# Tuning an antibody interface against Sdu1

The target is the PPPDE domain of Sdu1, a DeSI-like protein from *Schizosaccharomyces pombe*. The site consists mostly of loops, with a few strand and helix residues, and mixes hydrophobic side chains with acidic ones.

Target sequence: MKVYINVYDLMPDSPVNKLAWTLGLGIYHTGLVLEGKEYAFGAHEIPGSTGVFATMPRPPLEGCRWRCSIALPNCTLPKPDVDRILIRLSQEFTGLSYSLLERNCNHFTNAAAIELTGSPIPSFLNRISRIGLAFPTITNALL

Starting antibody Fv: VH: QVQLVQSGAEVKKPGASVKVSCKAFGYTNTMSTYHWVRQAPGQGLEWVGWISMLFGQTNYAQKFQGRVTMTRDTSISTAYMELSRLRSDDTAVYYCARGFNFAQYFGIWGQGTMVTVSS VL: DIQMTQSPSSVSASVGDRVTIACRASESIYSYLNWYQQRPGKAPQLLIYAASNLHSGVPSRFSGSGSGTDFTLTINSLQPEDFATYYCQQYYSQRRTFGGGTKLEIK

Predicted starting complex, target first:
Amino acid sequence: MKVYINVYDLMPDSPVNKLAWTLGLGIYHTGLVLEGKEYAFGAHEIPGSTGVFATMPRPPLEGCRWRCSIALPNCTLPKPDVDRILIRLSQEFTGLSYSLLERNCNHFTNAAAIELTGSPIPSFLNRISRIGLAFPTITNALL
Amino acid sequence: QVQLVQSGAEVKKPGASVKVSCKAFGYTNTMSTYHWVRQAPGQGLEWVGWISMLFGQTNYAQKFQGRVTMTRDTSISTAYMELSRLRSDDTAVYYCARGFNFAQYFGIWGQGTMVTVSS
Amino acid sequence: DIQMTQSPSSVSASVGDRVTIACRASESIYSYLNWYQQRPGKAPQLLIYAASNLHSGVPSRFSGSGSGTDFTLTINSLQPEDFATYYCQQYYSQRRTFGGGTKLEIK
Repeated sequence: MKVYINVYDLMPDSPVNKLAWTLGLGIYHTGLVLEGKEYAFGAHEIPGSTGVFATMPRPPLEGCRWRCSIALPNCTLPKPDVDRILIRLSQEFTGLSYSLLERNCNHFTNAAAIELTGSPIPSFLNRISRIGLAFPTITNALL
Repeated sequence: QVQLVQSGAEVKKPGASVKVSCKAFGYTNTMSTYHWVRQAPGQGLEWVGWISMLFGQTNYAQKFQGRVTMTRDTSISTAYMELSRLRSDDTAVYYCARGFNFAQYFGIWGQGTMVTVSS
Repeated sequence: DIQMTQSPSSVSASVGDRVTIACRASESIYSYLNWYQQRPGKAPQLLIYAASNLHSGVPSRFSGSGSGTDFTLTINSLQPEDFATYYCQQYYSQRRTFGGGTKLEIK
């Protein structure tokens, strides 16, 4: 099964954003595409309910601008094993567990990529969250 | 657990402006997008626009371009809608609403703010 | 902007009836359609998202179907609390649009 990720910019289109992309320091959302569905993780306030959702690829997400698609290795797992993985990740990634720095959409996409293909997503896609965790005072002031 | 609380009712004259606030209480997420929807008395729902809390990006319905300005203050979790050059047909209840799953639907609504425009 | 047309504009029905409400988009919106219920004097509430998925806490007597341009909301075994106005809303475009609404009156 072919697997790829769709990458979306969260920053406004600007010279600052162009530089951030070049340096791998932008703020991104990602979704994992498998069998014509895009899986992504978002926040909501319903207790015990998954934050994982499926759409057709490249949904018109608010405040997001599609940037590119990145191919991952093919998934060679049988369909029942794929379904089992997606169900388990959906249970783990609840809508209330969403955290911009600690458990965001890219953490889900990365976990799914590893389990389905053996390859992580490119590390720069979630780099800004890792920088934010290292410098919480500066990060809180900026956010 | 999230509540959206809007500012109180307003009475305005034609040509004035109104600014309605929408404050979020409870769990908040800077990735949230807030929508404004209005309803004239006895009429249907009409989408006005949205604002993203992260960078303040906006998108307005064509009919409100040039008359509406949406802003936010992330430090107090509050979104604002300002409508200028008011006309009598702007009389409506104005709702703010917040989406789930990157604002794909409006799961949380404010109580509404009645704006009356009369001579 | 994408135009959403609801029919009928109003319907009168009895408790226990099955009611269907139609919504048509001016261009394909795939399955990016929501249904809202609005009781008199209240803010709207989400019933169905992505054409067919029930929102948490919505009774199973509600169902949604359709894709592309034609969509249907169905209420099986109508209850007194279902007296309300129902709106479809597309979210395929970042510029949202609502249908004109269907007022459900109970005989």

All structures and changes in binding described here are computed, not measured. Residues are numbered sequentially along each chain. Each variant is compared with the parent sequence, meaning the best design up to that point.

## 1. Heavy-chain Gln57→Arg/Asn101→Phe

Gln57 in CDR-H2 rests against target Pro12, while Asn101 in CDR-H3 grazes target Gly42 and Ala43. In this variant, the antibody's predicted hold is far weaker, and the parent sequence stays.

No reliable bound structure emerges. Both replacements are larger, so crowding is possible, but neither can be singled out.

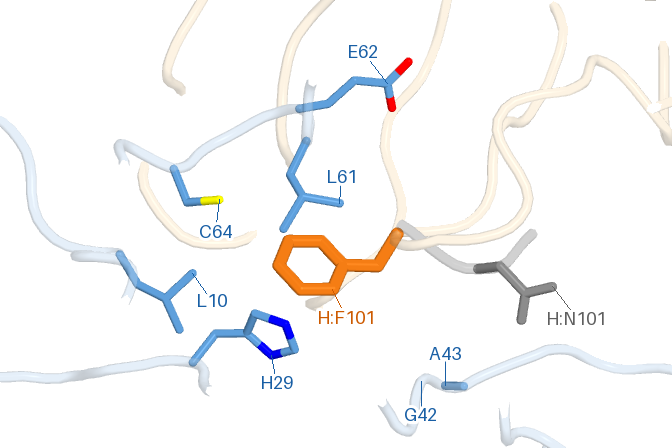
Heavy-chain Asn101→Phe near target Gly42 and Ala43, with the old side chain gray, the new one orange and target residues blue. The close-ups each come from a single predicted structure, whose polar contacts are dashed; the description keeps to bonds found in a majority of the models.

## 2. Heavy-chain Asn29→Leu/light-chain Gln94→Trp

Asn29 in CDR-H1 brushes target Ala43 and Tyr98, and Gln94 in CDR-L3 hydrogen-bonds to the backbone of target Leu61. Applied to the parent sequence, the pair strongly disfavors predicted binding and is dropped.

The antibody's placement is uncertain, so the new contacts are unknown. One of these polar positions may tolerate hydrophobic bulk poorly.

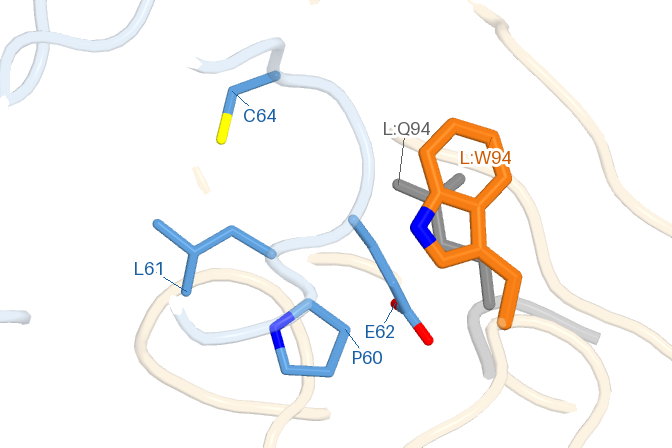
Light-chain Gln94→Trp with target Pro60, Leu61 and Glu62.

## 3. Light-chain Tyr32→Trp/Arg96→Tyr

Tyr32 in CDR-L1 lies against target Pro60, and Arg96 in CDR-L3 forms a salt bridge with target Glu62. This form is predicted to grip far less tightly and is set aside.

There is no dependable model of the complex. Tyrosine cannot replace arginine's positive charge, a plausible cost, although the tryptophan may also contribute.

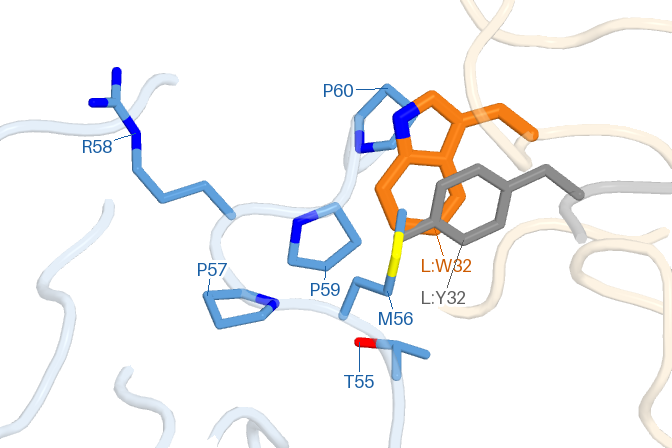
Light-chain Tyr32→Trp with target Met56, Pro59 and Pro60.

## 4. Heavy-chain Thr30→Tyr/Phe102→Asn

Thr30 in CDR-H1 just reaches target Leu100, while Phe102 in CDR-H3 leans on target His29. The computed verdict is a large loss, leaving the parent sequence unchanged.

The binding geometry is unresolved. A small polar amide may be a poor substitute for the phenyl ring, or the tyrosine may not fit.

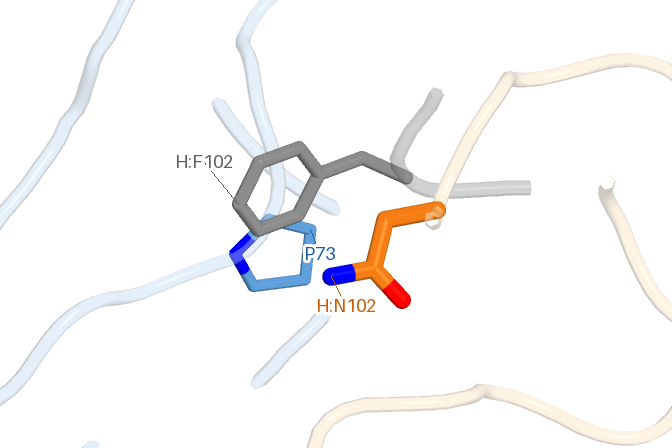
Heavy-chain Phe102→Asn with target Pro73, the old antibody superimposed on the new pose.

## 5. Heavy-chain Thr30→Leu/Gln57→Ala

Thr30 skims target Leu100, and Gln57 contacts target Pro12. Relative to the parent sequence, this variant is expected to bind about the same, and it is not kept.

Heavy-chain Leu30 meets target Leu100 and Leu143, whereas heavy-chain Ala57 makes no lasting contact. Added hydrophobic packing at one position may offset its loss at the other.

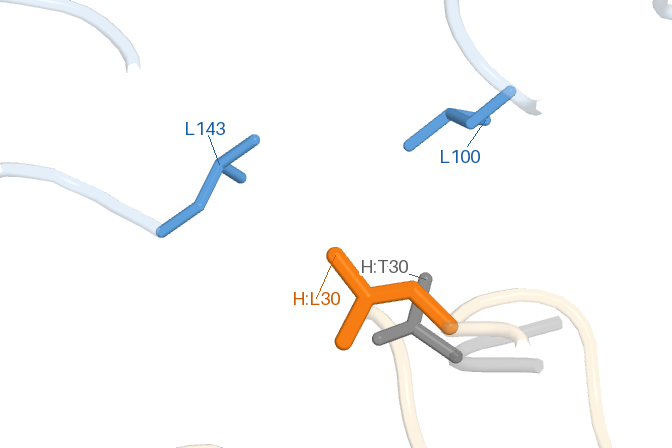
Heavy-chain Thr30→Leu with target Leu100 and Leu143.

## 6. Heavy-chain Thr30→Leu/Phe102→Leu

Thr30 lies at the edge of target Leu100, and Phe102 touches target His29. In this variant, the predicted hold is essentially unchanged, so the parent sequence remains.

Heavy-chain Leu30 again reaches target Leu100 and Leu143, while heavy-chain Leu102 contacts target His29, Phe53 and Leu61. An aromatic ring seems dispensable here, but extra contacts do not guarantee improvement.

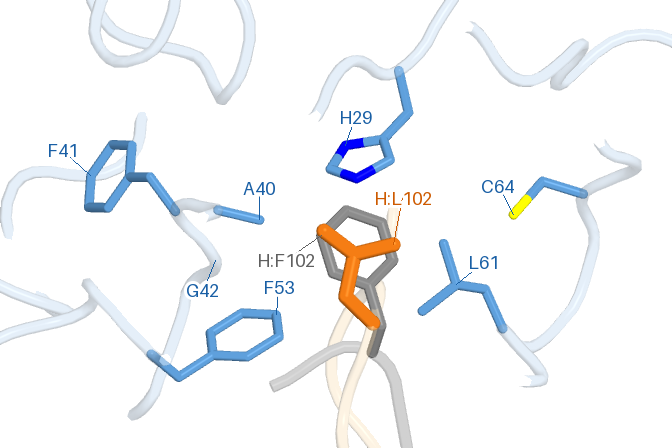
Heavy-chain Phe102→Leu with target His29, Phe53 and Leu61.

## 7. Heavy-chain Thr30→Leu/light-chain Gln94→Asp

Thr30 makes glancing contact with target Leu100, and Gln94 bonds to the backbone of target Leu61. Together the mutations favor predicted binding, and both enter the parent sequence.

Heavy-chain Leu30 settles against target Leu143, but light-chain Asp94 has no steady partner. These contacts do not readily explain the gain, and neither mutation is tested alone.

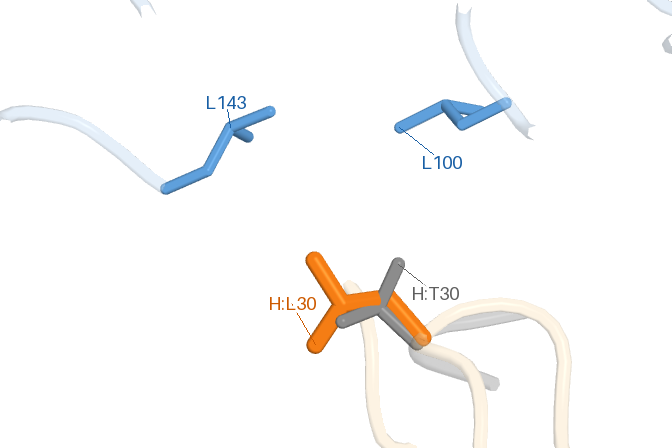
Heavy-chain Thr30→Leu beside target Leu100 and Leu143.

## 8. Heavy-chain Phe100→Tyr/Phe102→Leu

In the new parent sequence, Phe100 in CDR-H3 lies against target His44 and Glu45. Heavy-chain Phe102 contacts target His29, Leu61 and Cys64 and shares a backbone hydrogen bond with target Glu62. This form is predicted to grip less tightly and is discarded.

Heavy-chain Tyr100 keeps the same partners, while heavy-chain Leu102 retains only target His29 and Cys64. Heavy-chain Tyr27 also loses its hydrogen bond to target Tyr98. Since variant 6 tolerates the leucine, the cost may depend on the surrounding mutations.

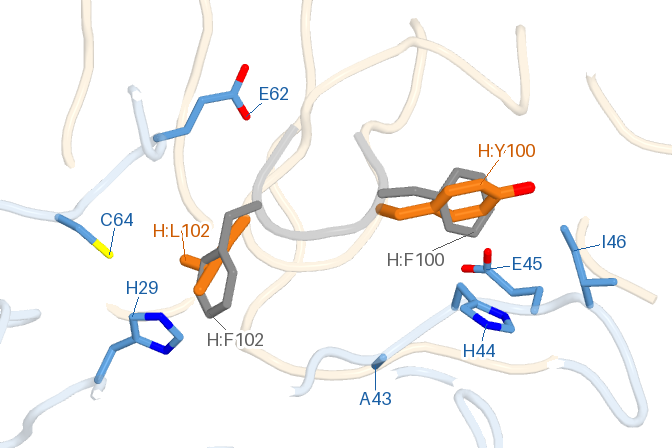
Heavy-chain Phe100→Tyr/Phe102→Leu with target His29, His44, Glu45 and Cys64.

## 9. Heavy-chain Tyr27→Thr/Ile108→Arg

Tyr27 in CDR-H1 touches target Glu45 and Leu96 and hydrogen-bonds to the backbone of target Tyr98. Ile108 in CDR-H3 also meets target Glu45. The predicted verdict is a large loss, and neither mutation is kept.

No trustworthy pose is available. Threonine is probably too short to reproduce the tyrosine's contacts, and placing arginine near a glutamate need not produce a useful salt bridge.

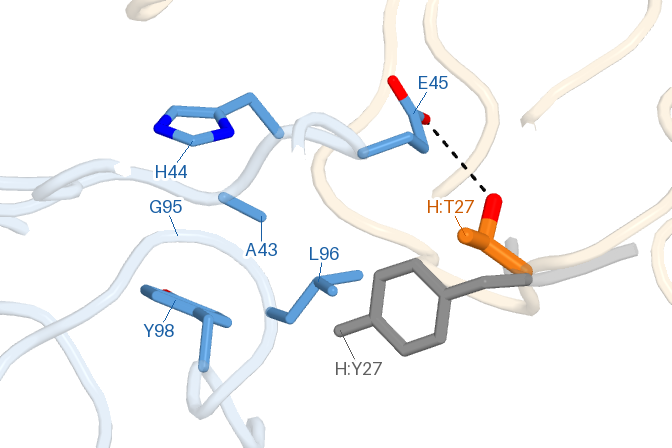
Heavy-chain Tyr27→Thr with target Glu45, Leu96 and Tyr98.

## 10. Heavy-chain Phe102→Glu/Ala103→Lys

Phe102 sits among target His29, Leu61 and Cys64, and its CDR-H3 neighbor Ala103 touches target Glu62. Relative to the parent sequence, this variant is expected to bind far worse and is dropped.

Its contacts cannot be assigned. Burying charged groups means stripping away their water, which may be too costly in this largely nonpolar patch.

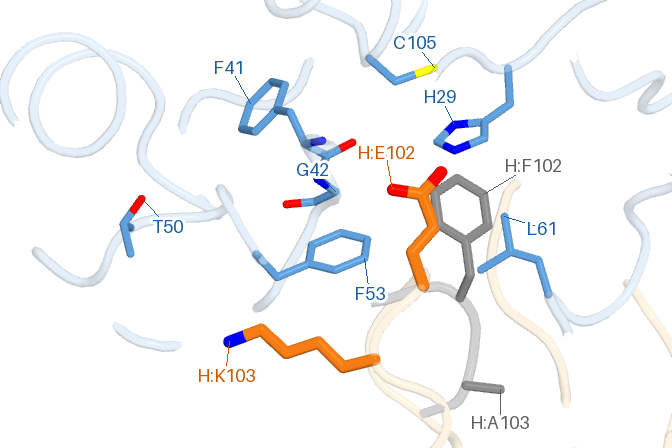
Heavy-chain Phe102→Glu/Ala103→Lys with target His29, Phe53 and Leu61.

## 11. Heavy-chain Asn29→Trp/light-chain Tyr32→Trp

Asn29 lightly touches target Ala43 and Tyr98, while Tyr32 rests on target Pro59 and Pro60. In this variant, the modelled hold is far weaker, so the parent sequence stands.

The complex is too uncertain to interpret. Both variants carrying light-chain Trp32 fare badly, suggesting limited room by the prolines, but each has a second mutation that could be responsible.

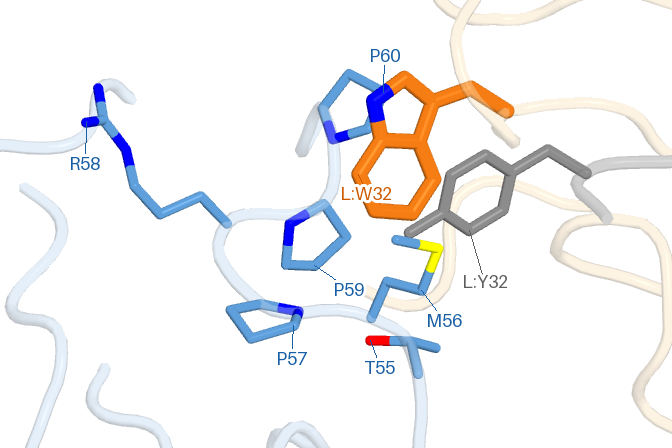
Light-chain Tyr32→Trp beside target Met56 through Pro60.

## 12. Heavy-chain Asn101→Leu/Phe102→Leu

Asn101 now contacts target Phe53, while Phe102 touches target His29, Leu61 and Cys64 and bonds to the backbone of target Glu62. Applied to the parent sequence, the pair strongly favors predicted binding, and both mutations are carried forward.

Heavy-chain Leu101 meets target His29. Heavy-chain Leu102 gives up the backbone bond but nestles among target His29, Ala40, Phe41, Gly42, Phe53 and Leu61. The same leucine accompanies no gain in variants 6 and 8, so the adjacent leucines may work together to seat the loop in this hydrophobic pocket.

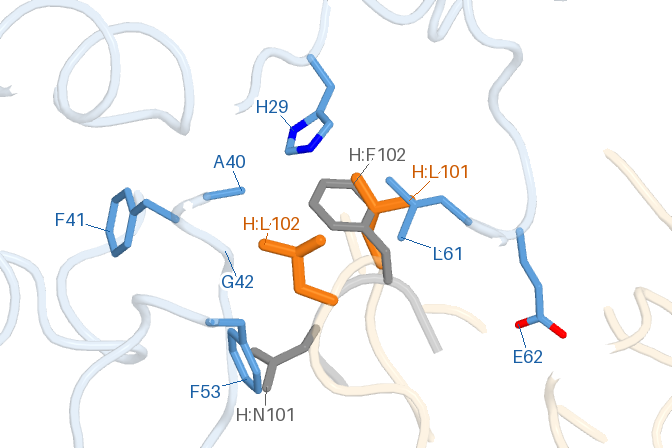
Heavy-chain Asn101→Leu/Phe102→Leu with target His29, Ala40, Phe41 and Phe53.

## 13. Heavy-chain Leu102→Trp/Gln104→Val

Leu102 occupies that pocket, and Gln104 in CDR-H3 hydrogen-bonds to the backbone of target Pro60. This form is predicted to grip far less tightly and is not retained.

No clear binding arrangement appears. Tryptophan may overfill the pocket, and valine's side chain cannot hydrogen-bond, so either could be responsible.

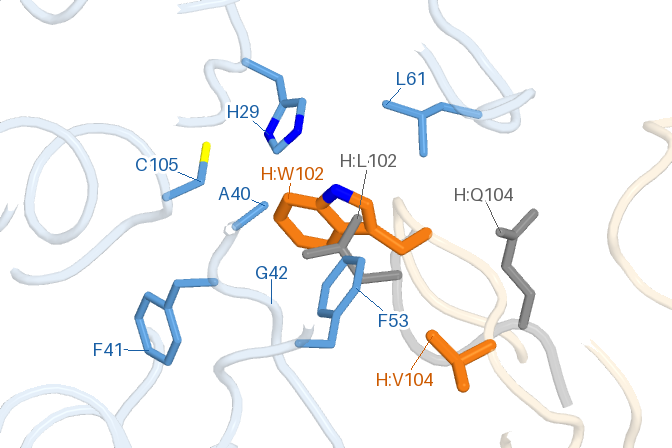
Heavy-chain Leu102→Trp/Gln104→Val with target His29, Phe41 and Phe53.

## 14. Heavy-chain Leu102→Val/Ile108→Asn

Leu102 spans the pocket between target His29 and Phe53, while Ile108 now only grazes target Glu45. The computed verdict is roughly neutral, and the parent sequence stays.

Heavy-chain Val102 keeps target Ala40, Gly42 and Phe53, and heavy-chain Asn108 contacts target Glu45. Heavy-chain Tyr27 gains a hydrogen bond to the backbone of target His44. The pocket may accept a smaller aliphatic group, or the contacts elsewhere may compensate.

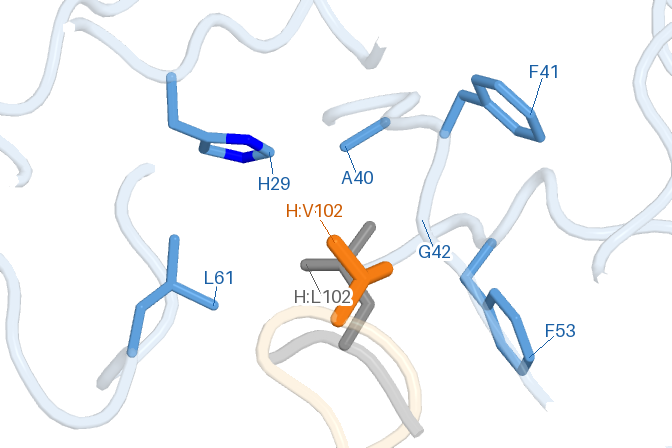
Heavy-chain Leu102→Val with target Ala40, Gly42 and Phe53.

## 15. Heavy-chain Ser52→Lys/Phe100→Tyr

Ser52 in CDR-H2 has no stable target contact, and Phe100 lies against target Ala43 and His44. Relative to the parent sequence, this variant is expected to bind better, and both mutations are kept.

Heavy-chain Lys52 hydrogen-bonds to the backbone of target Glu62. Heavy-chain Tyr100 preserves the ring's contacts and adds a hydrogen bond to target Glu45, which it lacks in variant 8. These polar links plausibly help, though their shares cannot be separated.

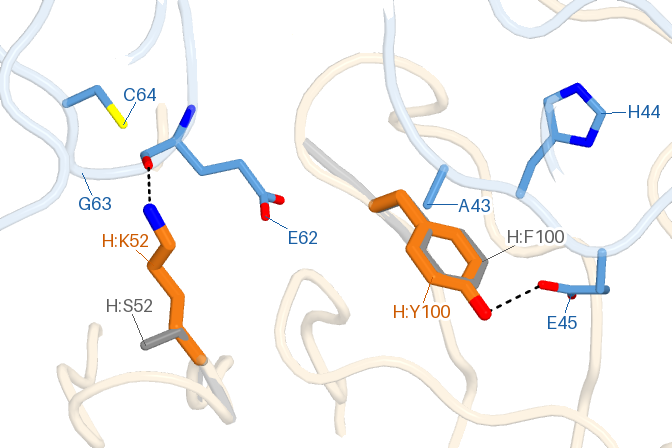
Heavy-chain Ser52→Lys/Phe100→Tyr with target His44, Glu45 and Glu62.

## What the predictions favor

Variant 15 is the best design overall, predicted to bind far better than the start through a confidently modelled interface. It carries heavy-chain Thr30→Leu/Ser52→Lys/Phe100→Tyr/Asn101→Leu/Phe102→Leu and light-chain Gln94→Asp.

Final sequence: VH: QVQLVQSGAEVKKPGASVKVSCKAFGYTNLMSTYHWVRQAPGQGLEWVGWIKMLFGQTNYAQKFQGRVTMTRDTSISTAYMELSRLRSDDTAVYYCARGYLLAQYFGIWGQGTMVTVSS VL: DIQMTQSPSSVSASVGDRVTIACRASESIYSYLNWYQQRPGKAPQLLIYAASNLHSGVPSRFSGSGSGTDFTLTINSLQPEDFATYYCQQYYSDRRTFGGGTKLEIK

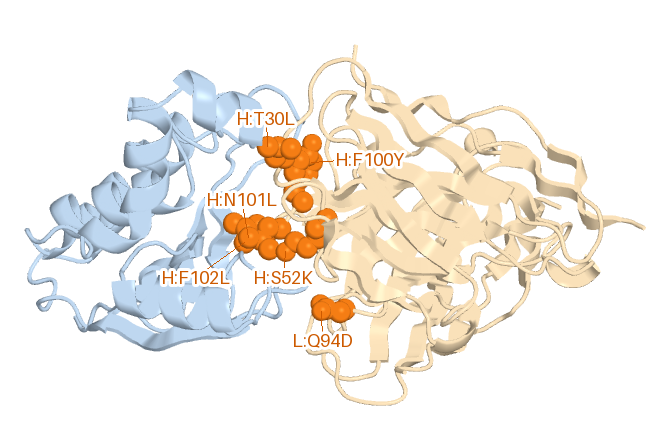
The final complex, with the target pale blue, the antibody pale orange and side chains that differ from the start as orange spheres.

The predictions favor medium-sized aliphatic side chains at heavy-chain 101 and 102, facing target His29 and Phe53. Around this hydrophobic center, two target glutamates call for positive charges and hydrogen-bond donors. Target Glu45 pairs with heavy-chain Arg98 and Tyr100. Target Glu62 pairs with light-chain Arg96 and heavy-chain Thr33 and His35, while heavy-chain Lys52 reaches its backbone. Nearby, light-chain Asp94 bonds to the backbone of target Gly63 in the final model.

At the rim, the favored design lays nonpolar surfaces together: heavy-chain Tyr27 on target Leu96, heavy-chain Leu30 on target Leu143, heavy-chain Phe55 on target Leu10 through Pro12, and light-chain Tyr32 on target Pro60.

Because all mutations come in pairs, the cautions are tentative. The predictions argue against polar, charged or oversized residues at heavy-chain 102, against tryptophan at light-chain 32 or 94, and against removing anchors such as heavy-chain Tyr27 and light-chain Arg96.